A lone phenylalanine supplies the only aromatic ring in the site considered here, on a bacterial DUF2007 domain-containing protein. The partner for this target is an 84-residue minibinder.

Target: MLKAVTLAEIEKIFTVIERHGLSREAVVIPLRPAAPGTVNMLANGKLEIVVDSQVPIDDWLATLDANITALMAEDGKR

Starting binder: SIIIRIEREPDIGLYVRGRDEDTGRRFPSFSTRTEGLTPDETRRMIVELIREFMESQSPSKLRKVSRDLRRFLRNRENEVRIIL

Folding the sequences together gives this model.
């Protein structure tokens, strides 16, 4: 069936999140990866991080980092 | 012993946390959404995370996890504590 997110992936994602000053309570990580992975702001103010199902996590972390940076920059322009 | 706690969070899904009391090692606490998953798929995925955390292959402990999760997901209880 579909691949599930692993603990190793979750821990690596949290390292990136913490660099941006976000707490673990500020994110939601669906168990099911998708193609492509995404980062979205939810209506409740939390960041939803959908792990990419096709890109190795170590390669995808750079994309995740860039997407968070972009989201926080757009929020700051307001 | 290892203690895993899973809570339902309204408008989000599930919040998973835990700790290995013998080593002090912590399960990485995280919130997840189970959108698009059946209860059985959700159970299997969470069991895999707990298996990864335990690092040991304990079939009896994994069966307990699976049983407790199956009950929790079907009964719509607000929380479950699984002691391994």
């Amino acid at each position: 069936m579909l691949k599930a997110v692993t603990l190793a992936e979750i821990e690596k994602i949290f390292t990136v999140i913490e660099r941006h000053g976000l707490s673990r309570e500020a994110v939601v990580i669906p168990l099911r990866p998708a193609a492509p992975g995404t980062v979205n702001m939810l209506a409740n103010g939390k960041l939803e991080i959908v792990v990419d199902s096709q890109v190795p996590i170590d390669d995808w972390l750079a994309t995740l980092d860039a997407n968070i940076t972009a989201l926080m920059a757009e929020d700051g322009k307001r | 012993s290892i203690i895993i706690r899973i809570e339902r969070e309204p408008d989000i899904g599930l919040y998973v946390r835990g700790r290995d009391e013998d080593t002090g090692r912590r399960f990485p606490s995280f919130s997840t959404r189970t959108e698009g998953l059946t209860p059985d798929e959700t159970r299997r995925m969470i069991v895999e995370l707990i298996r990864e955390f335990m690092e040991s292959q304990s079939p009896s402990k994994l069966r307990k996890v699976s049983r407790d999760l199956r009950r929790f997901l079907r009964n719509r209880e607000n929380e479950v504590r699984i002691i391994l």

All structures here are computed, so read every effect on binding as a prediction, not a measurement. Each round mutates the template, meaning the best binder so far, which changes only when a variant beats it.

Problem: The binder's strand residue Ile12 rests against the target's Val28 and Lys46. Does mutating isoleucine 12 to valine cost predicted affinity?

Solution: Yes, a great deal. No reliable bound arrangement emerges. Valine is one carbon shorter and may not reach far enough, though there are no contacts to confirm this.

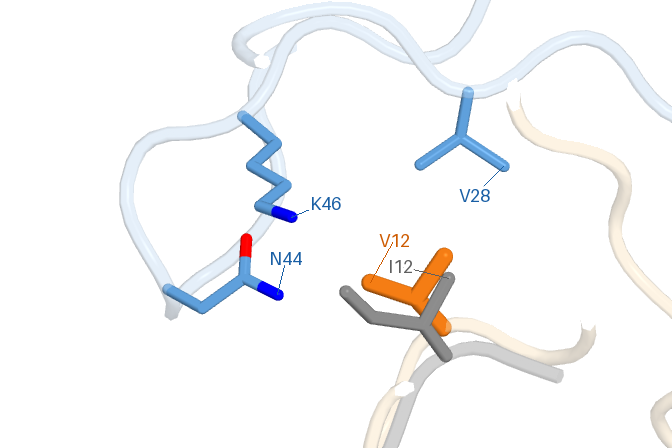
Isoleucine 12 to valine near the target's Val28, Asn44 and Lys46, with old side chains gray, new ones orange and target residues blue. Only one of the repeated predictions is pictured each time, with dashes for its possible hydrogen bonds; the discussion ignores those that don't recur across predictions.

Problem: Glu41, on the binder's first helix, only grazes the target's Met1. Would glutamate 41 to glutamine make predicted binding worse or better?

Solution: Much worse. The model cannot place the binder with confidence, and so faint an original contact does not explain why.

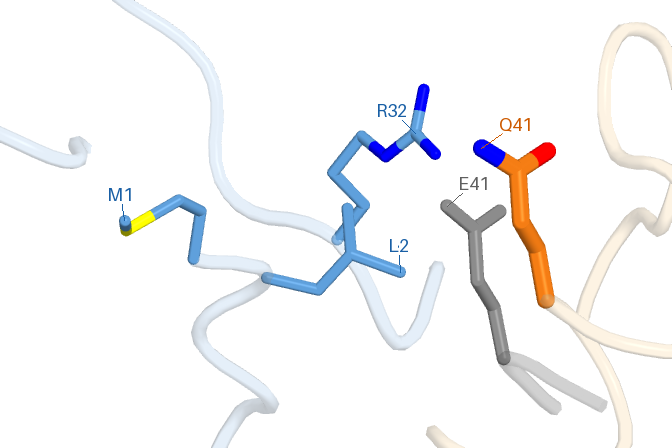
Glutamate 41 to glutamine near the target's Met1, Leu2 and Arg32.

Problem: The binder's loop residue Arg33 lies against the target's Val28 and forms a salt bridge with its Glu48. How does arginine 33 to isoleucine stack up against the template?

Solution: Far behind in predicted binding, with no trustworthy complex. Isoleucine has neither the reach nor the charge for that salt bridge, which is the likely cost.

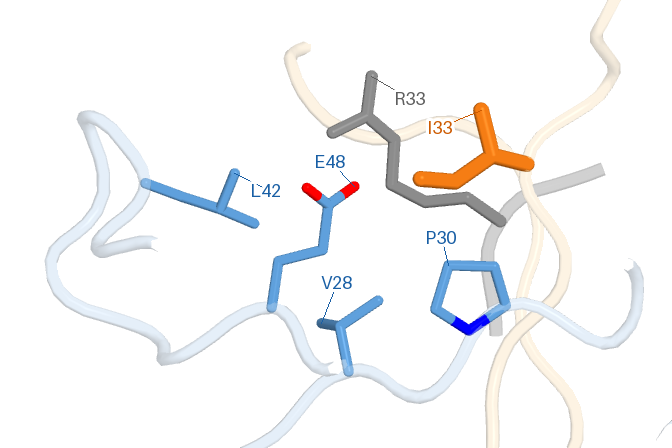
Arginine 33 to isoleucine near the target's Val28, Pro30 and Glu48.

Problem: In a binder loop, Phe27 touches the target's Leu7, and Pro28 covers its Leu7, Glu11 and Phe14. Any binding penalty from phenylalanine 27 to alanine with proline 28 to aspartate?

Solution: Yes, a penalty is predicted. Ala27 still meets the target's Leu7. Asp28 keeps the contact with Phe14 and pairs with the target's Arg24, but sits near its negative Glu11. Repulsion and lost hydrophobic surface may outweigh the new salt bridge, though the mutations cannot be judged separately.

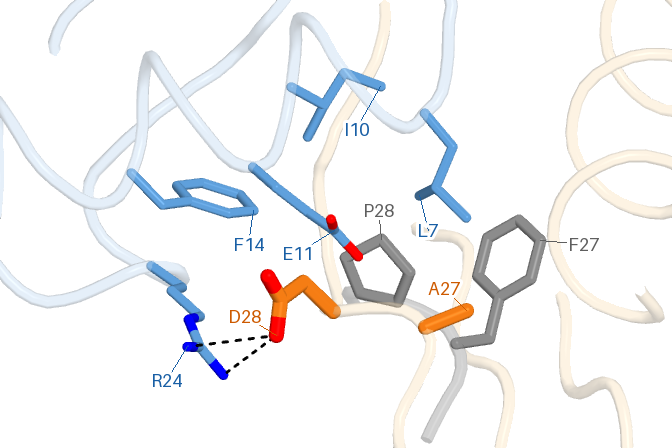
Phenylalanine 27 to alanine and proline 28 to aspartate near the target's Leu7, Glu11, Phe14 and Arg24.

Problem: The binder's helical Glu52 nestles against the target's Thr6 and Leu7 and hydrogen-bonds to the backbone of Leu7 and Ala8. Does glutamate 52 to lysine lose modelled affinity?

Solution: Yes, heavily, and no dependable complex appears. Glutamate probably caps the start of the target's helix, accepting hydrogen bonds from free backbone NH groups. Lysine cannot accept them, and its charge opposes the helix dipole.

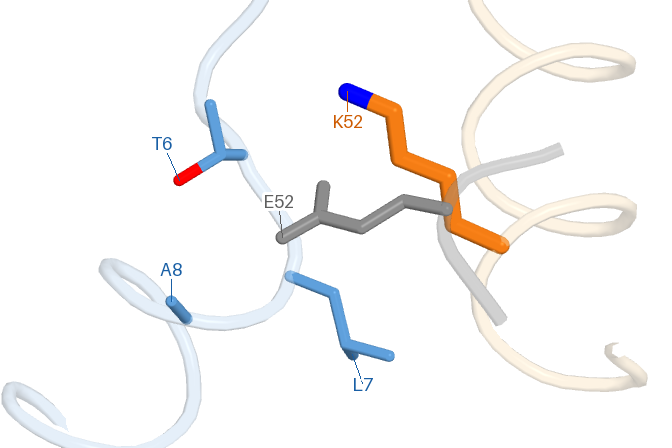
Glutamate 52 to lysine near the target's Thr6, Leu7 and Ala8.

Problem: The template retains Glu52 and its bonds to the target's backbone. Would glutamate 52 to proline make predicted binding worse or better?

Solution: Worse. Pro52 makes no lasting contact, and the binder's Pro28 loses the target's Leu7. Again, the missing cap is the probable cause.

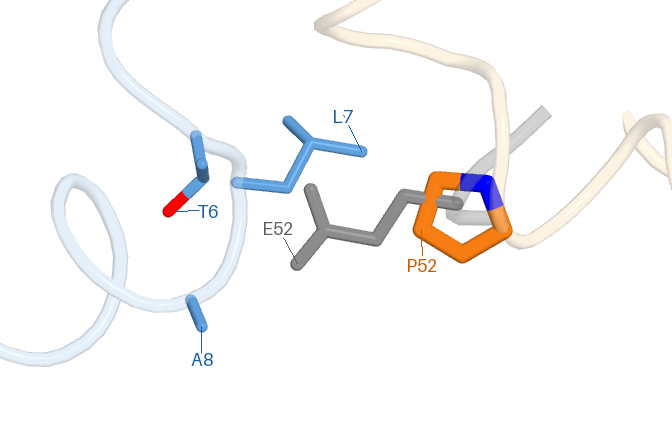
Glutamate 52 to proline near the target's Thr6, Leu7 and Ala8.

Problem: On the binder's first helix, Glu41 brushes the target's Met1 and Ile46 scarcely reaches its Leu31. How does glutamate 41 to glutamine with isoleucine 46 to leucine compare with the template?

Solution: It comes out ahead in the prediction and becomes the template. Gln41 now rests on the target's Leu2, and Leu46 on its Leu31. Since Gln41 alone does badly, Leu46 makes the difference in this pair. Leucine branches farther from the backbone, which may suit both the helix and the contact.

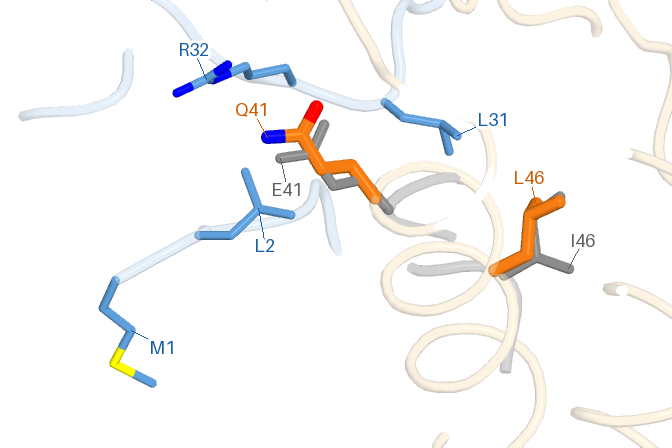
Glutamate 41 to glutamine and isoleucine 46 to leucine near the target's Met1, Leu2, Leu31 and Arg32.

Problem: The binder's Phe27 meets the target's Leu7, while its strand residue Phe30 fits against the target's Ile10, Phe14 and Leu31. Any binding penalty from phenylalanine 27 to threonine with phenylalanine 30 to tryptophan?

Solution: Yes, a large one is predicted. Thr27 has no stable contact, and Trp30 trades the target's Leu31 for Leu7, which the binder's Pro28 loses. Either the smaller, polar threonine or the bulkier ring could be disturbing this hydrophobic patch.

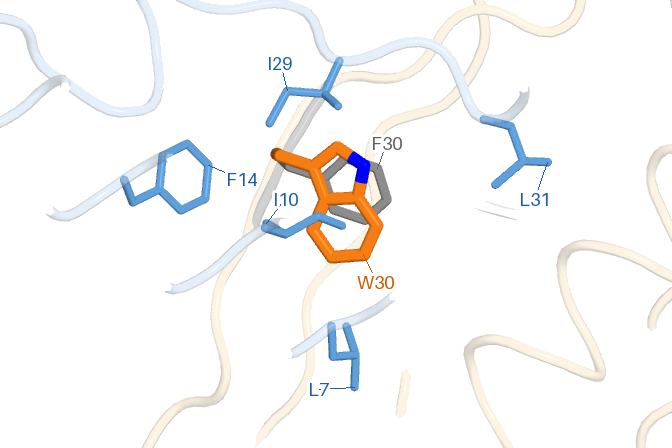
Phenylalanine 30 to tryptophan near the target's Leu7, Ile10, Phe14 and Leu31.

Problem: The binder's Gln41 leans on the target's Leu2. Does glutamine 41 to glycine lose predicted affinity?

Solution: Yes, affinity is expected to fall. With no side chain, Gly41 gives up that contact, and it may also loosen the binder's helix.

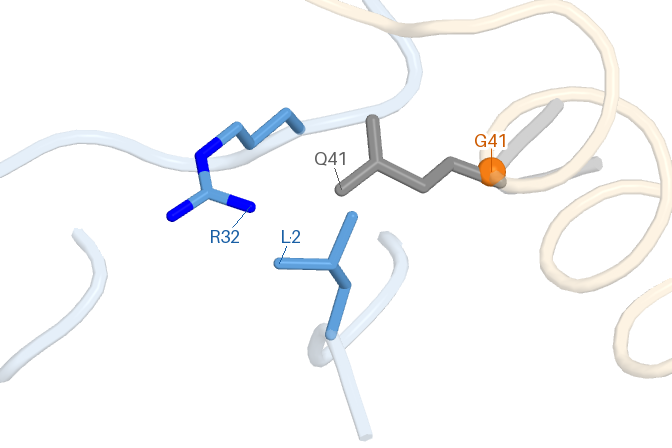
Glutamine 41 to glycine near the target's Leu2 and Arg32.

Problem: The binder's strand residue Ser31 touches the target's Val28 and pairs backbone to backbone with its Ile29. Would serine 31 to tyrosine make predicted binding worse or better?

Solution: Better, and Tyr31 joins the template. It keeps both interactions, reaches the target's Lys46 and Glu25, and hydrogen-bonds to the latter. The binder's Arg33 also gains a backbone bond to the target's Leu31, although Ile12 and Phe30 each give up a contact. A ring with a polar tip seems well matched to this partly greasy, partly charged surface.

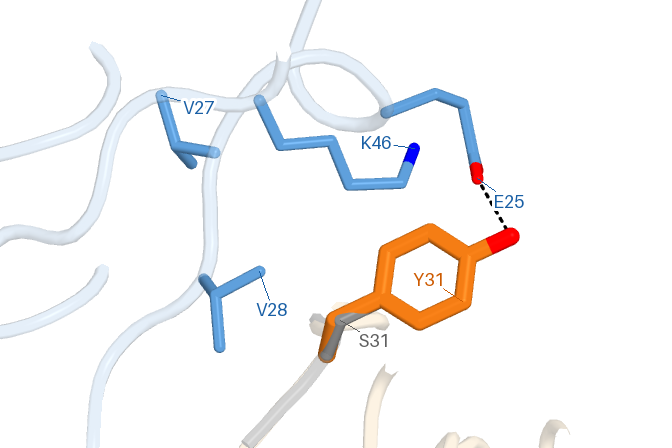
Serine 31 to tyrosine near the target's Glu25, Val28 and Lys46.

Problem: On the binder's first helix, Leu49 sits against the target's Thr6 and Leu7, and Phe53 just skims Leu7. How does leucine 49 to alanine with phenylalanine 53 to tryptophan stack up against the template?

Solution: Far behind, by prediction. Trp53 presses on the target's Leu7, but Ala49 has only a backbone hydrogen bond there. The binder's Glu52 comes near the like-charged target Glu11, and its Leu37 loses the target's Leu31 and Arg32. Together, the mutations appear to shift the helix.

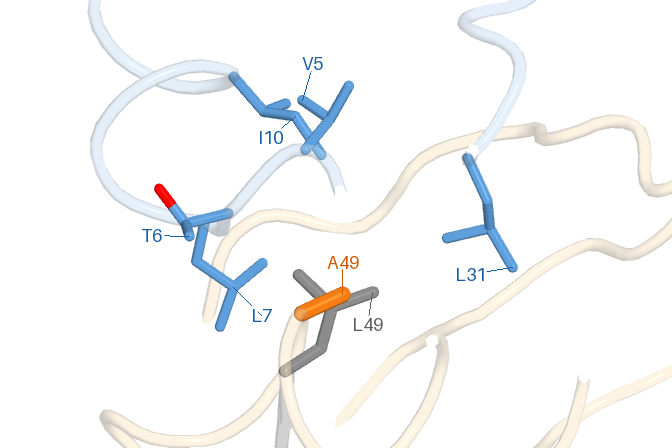
Leucine 49 to alanine near the target's Thr6, Leu7 and Ile10.

Problem: The binder's Glu52 still touches the target's Thr6 and Leu7 and bonds to the backbone of Leu7 and Ala8. Any binding penalty from glutamate 52 to leucine?

Solution: Yes, a steep predicted penalty. Leu52 finds no consistent partner. Like lysine and proline, it has no side-chain hydrogen-bond acceptor, which supports the capping explanation.

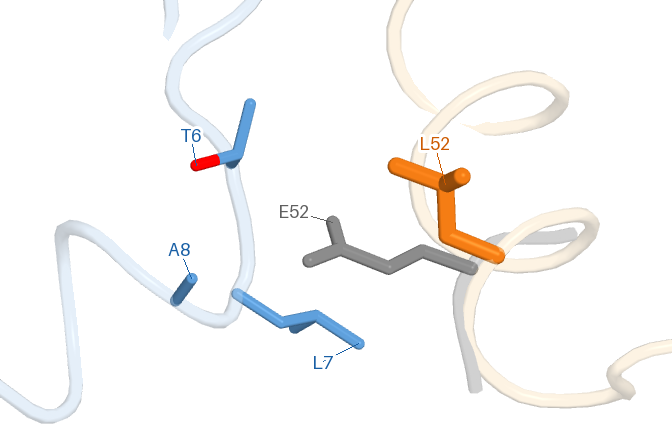
Glutamate 52 to leucine near the target's Thr6, Leu7 and Ala8.

Problem: The binder's Ile12 lies along the target's Lys46, and its helical Thr42 hardly meets the target's Leu31. Does isoleucine 12 to glutamate with threonine 42 to tryptophan lose modelled affinity?

Solution: Yes, by a wide margin. Neither new residue holds a contact, so Glu12 forms no salt bridge with the target's Lys46. The binder's Tyr31 also loses that lysine, and Arg33 loses its backbone bond. Either mutation could be unsettling the strand pairing.

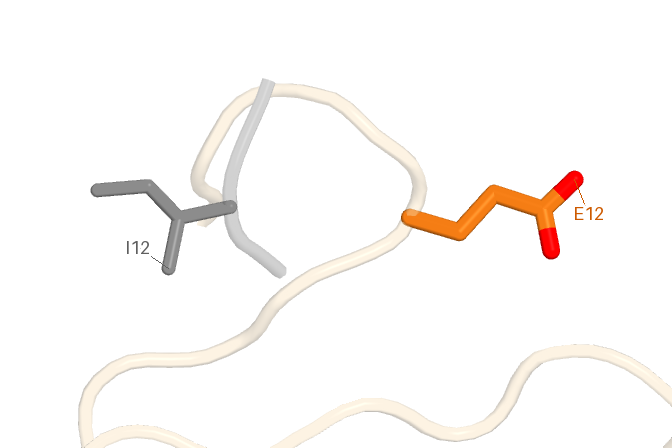
Isoleucine 12 to glutamate, with the old binder overlaid on the new pose and no target residue near enough to draw.

Problem: The binder's Tyr31 spans the target's Glu25, Val28 and Lys46, while Arg33 touches the target's Val28 and Pro30 and pairs with its Glu48. Would tyrosine 31 to serine with arginine 33 to aspartate make predicted binding worse or better?

Solution: Much worse. Ser31 keeps only its backbone bond. Asp33 still touches the target's Pro30 but puts a negative charge beside Glu48. That repulsion probably compounds the loss of tyrosine's earlier gain.

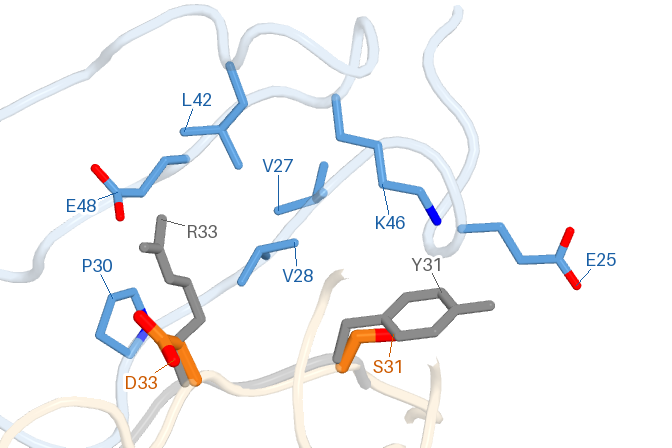
Tyrosine 31 to serine and arginine 33 to aspartate near the target's Glu25, Val28, Lys46 and Glu48.

Problem: The binder's Phe30 rests on the target's Ile10 and Phe14, and its loop residue Leu37 on the target's Leu31 and Arg32. How does phenylalanine 30 to isoleucine with leucine 37 to tyrosine compare with the template?

Solution: It trails badly in predicted binding. Ile30 keeps both partners, but Tyr37 loses the target's Leu31, as does the backbone bond from the binder's Arg33. A poorer fit around that leucine may be responsible, though neither mutation is tested alone.

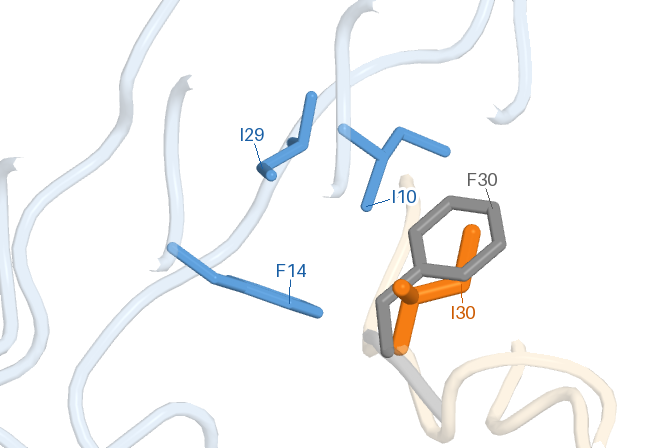
Phenylalanine 30 to isoleucine near the target's Ile10, Phe14 and Ile29.

Problem: The binder's loop residue Ser29 makes only glancing contact with the target's Phe14. Any binding penalty from serine 29 to tryptophan?

Solution: Yes, a severe one is predicted. Trp29 reaches the target's Leu7 and Ile10, but the binder's Tyr31 loses the target's Lys46 and Arg33 loses its Pro30. The big ring seems to gain its contacts by displacing the binder.

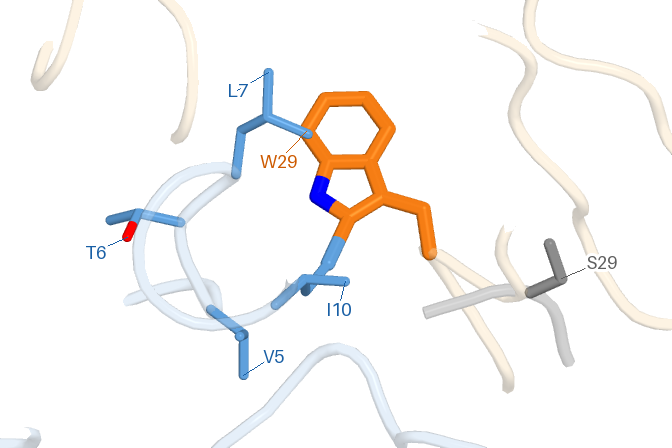
Serine 29 to tryptophan near the target's Thr6, Leu7 and Ile10, with the old binder overlaid on the new pose.

Problem: The binder's Phe27 lies against the target's Leu7. Does phenylalanine 27 to methionine lose predicted affinity?

Solution: No, it is expected to gain affinity, and Met27 enters the template. Its partner is still the target's Leu7, so the contacts do not explain the gain. A flexible hydrophobic chain may simply fit more easily than a rigid ring.

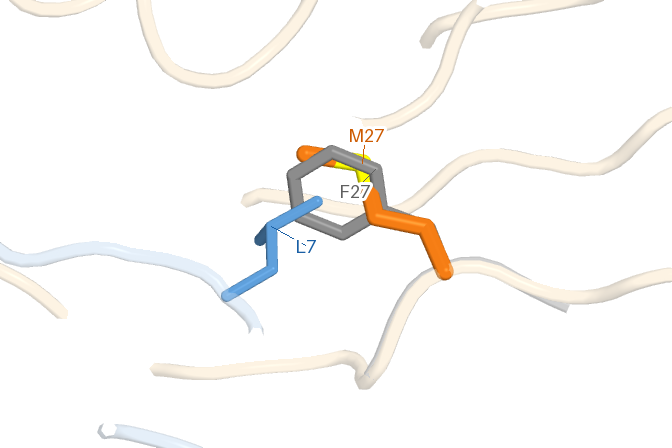
Phenylalanine 27 to methionine beside the target's Leu7.

The best design overall carries Met27, Tyr31, Gln41 and Leu46. It is predicted to bind far better than the starting binder, with a confidently modelled interface.

Final binder: SIIIRIEREPDIGLYVRGRDEDTGRRMPSFYTRTEGLTPDQTRRMLVELIREFMESQSPSKLRKVSRDLRRFLRNRENEVRIIL

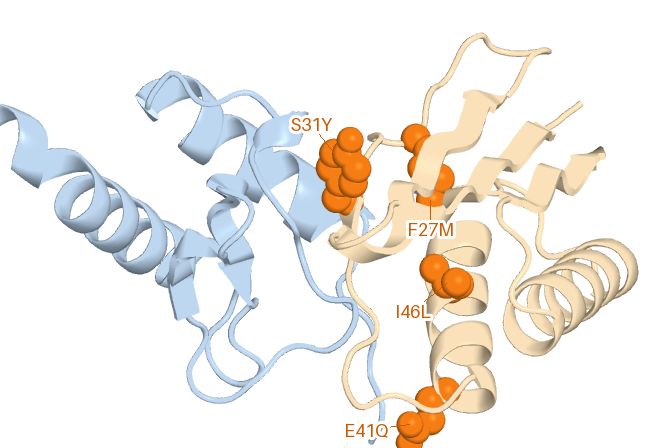
The final complex, with the target pale blue, the binder pale orange and side chains that differ from the start as orange spheres.

For this target, the predictions favor hydrophobic cover over its Leu7, Ile10 and Phe14, supplied by the binder's Met27, Pro28, Phe30 and Leu49. Around the target's Leu31 they favor the binder's Leu37, Met45 and Leu46, with Gln41 reaching the target's Leu2 when Leu46 is present.

Along the target's Val28 to Leu31, they favor backbone pairing with binder positions 31 and 33. Tyrosine at 31 reaches the target's Glu25 and Lys46, arginine at 33 meets its Glu48, and isoleucine is preferred at 12. Binder position 52 calls for a hydrogen-bond acceptor, here glutamate, at the start of the target's helix.

The predictions argue against shortening the binder's Ile12, removing the Glu52 cap or putting tryptophan at 29. With less certainty, since these changes come in pairs, they also discourage acidic side chains facing the target's Glu11 or Glu48.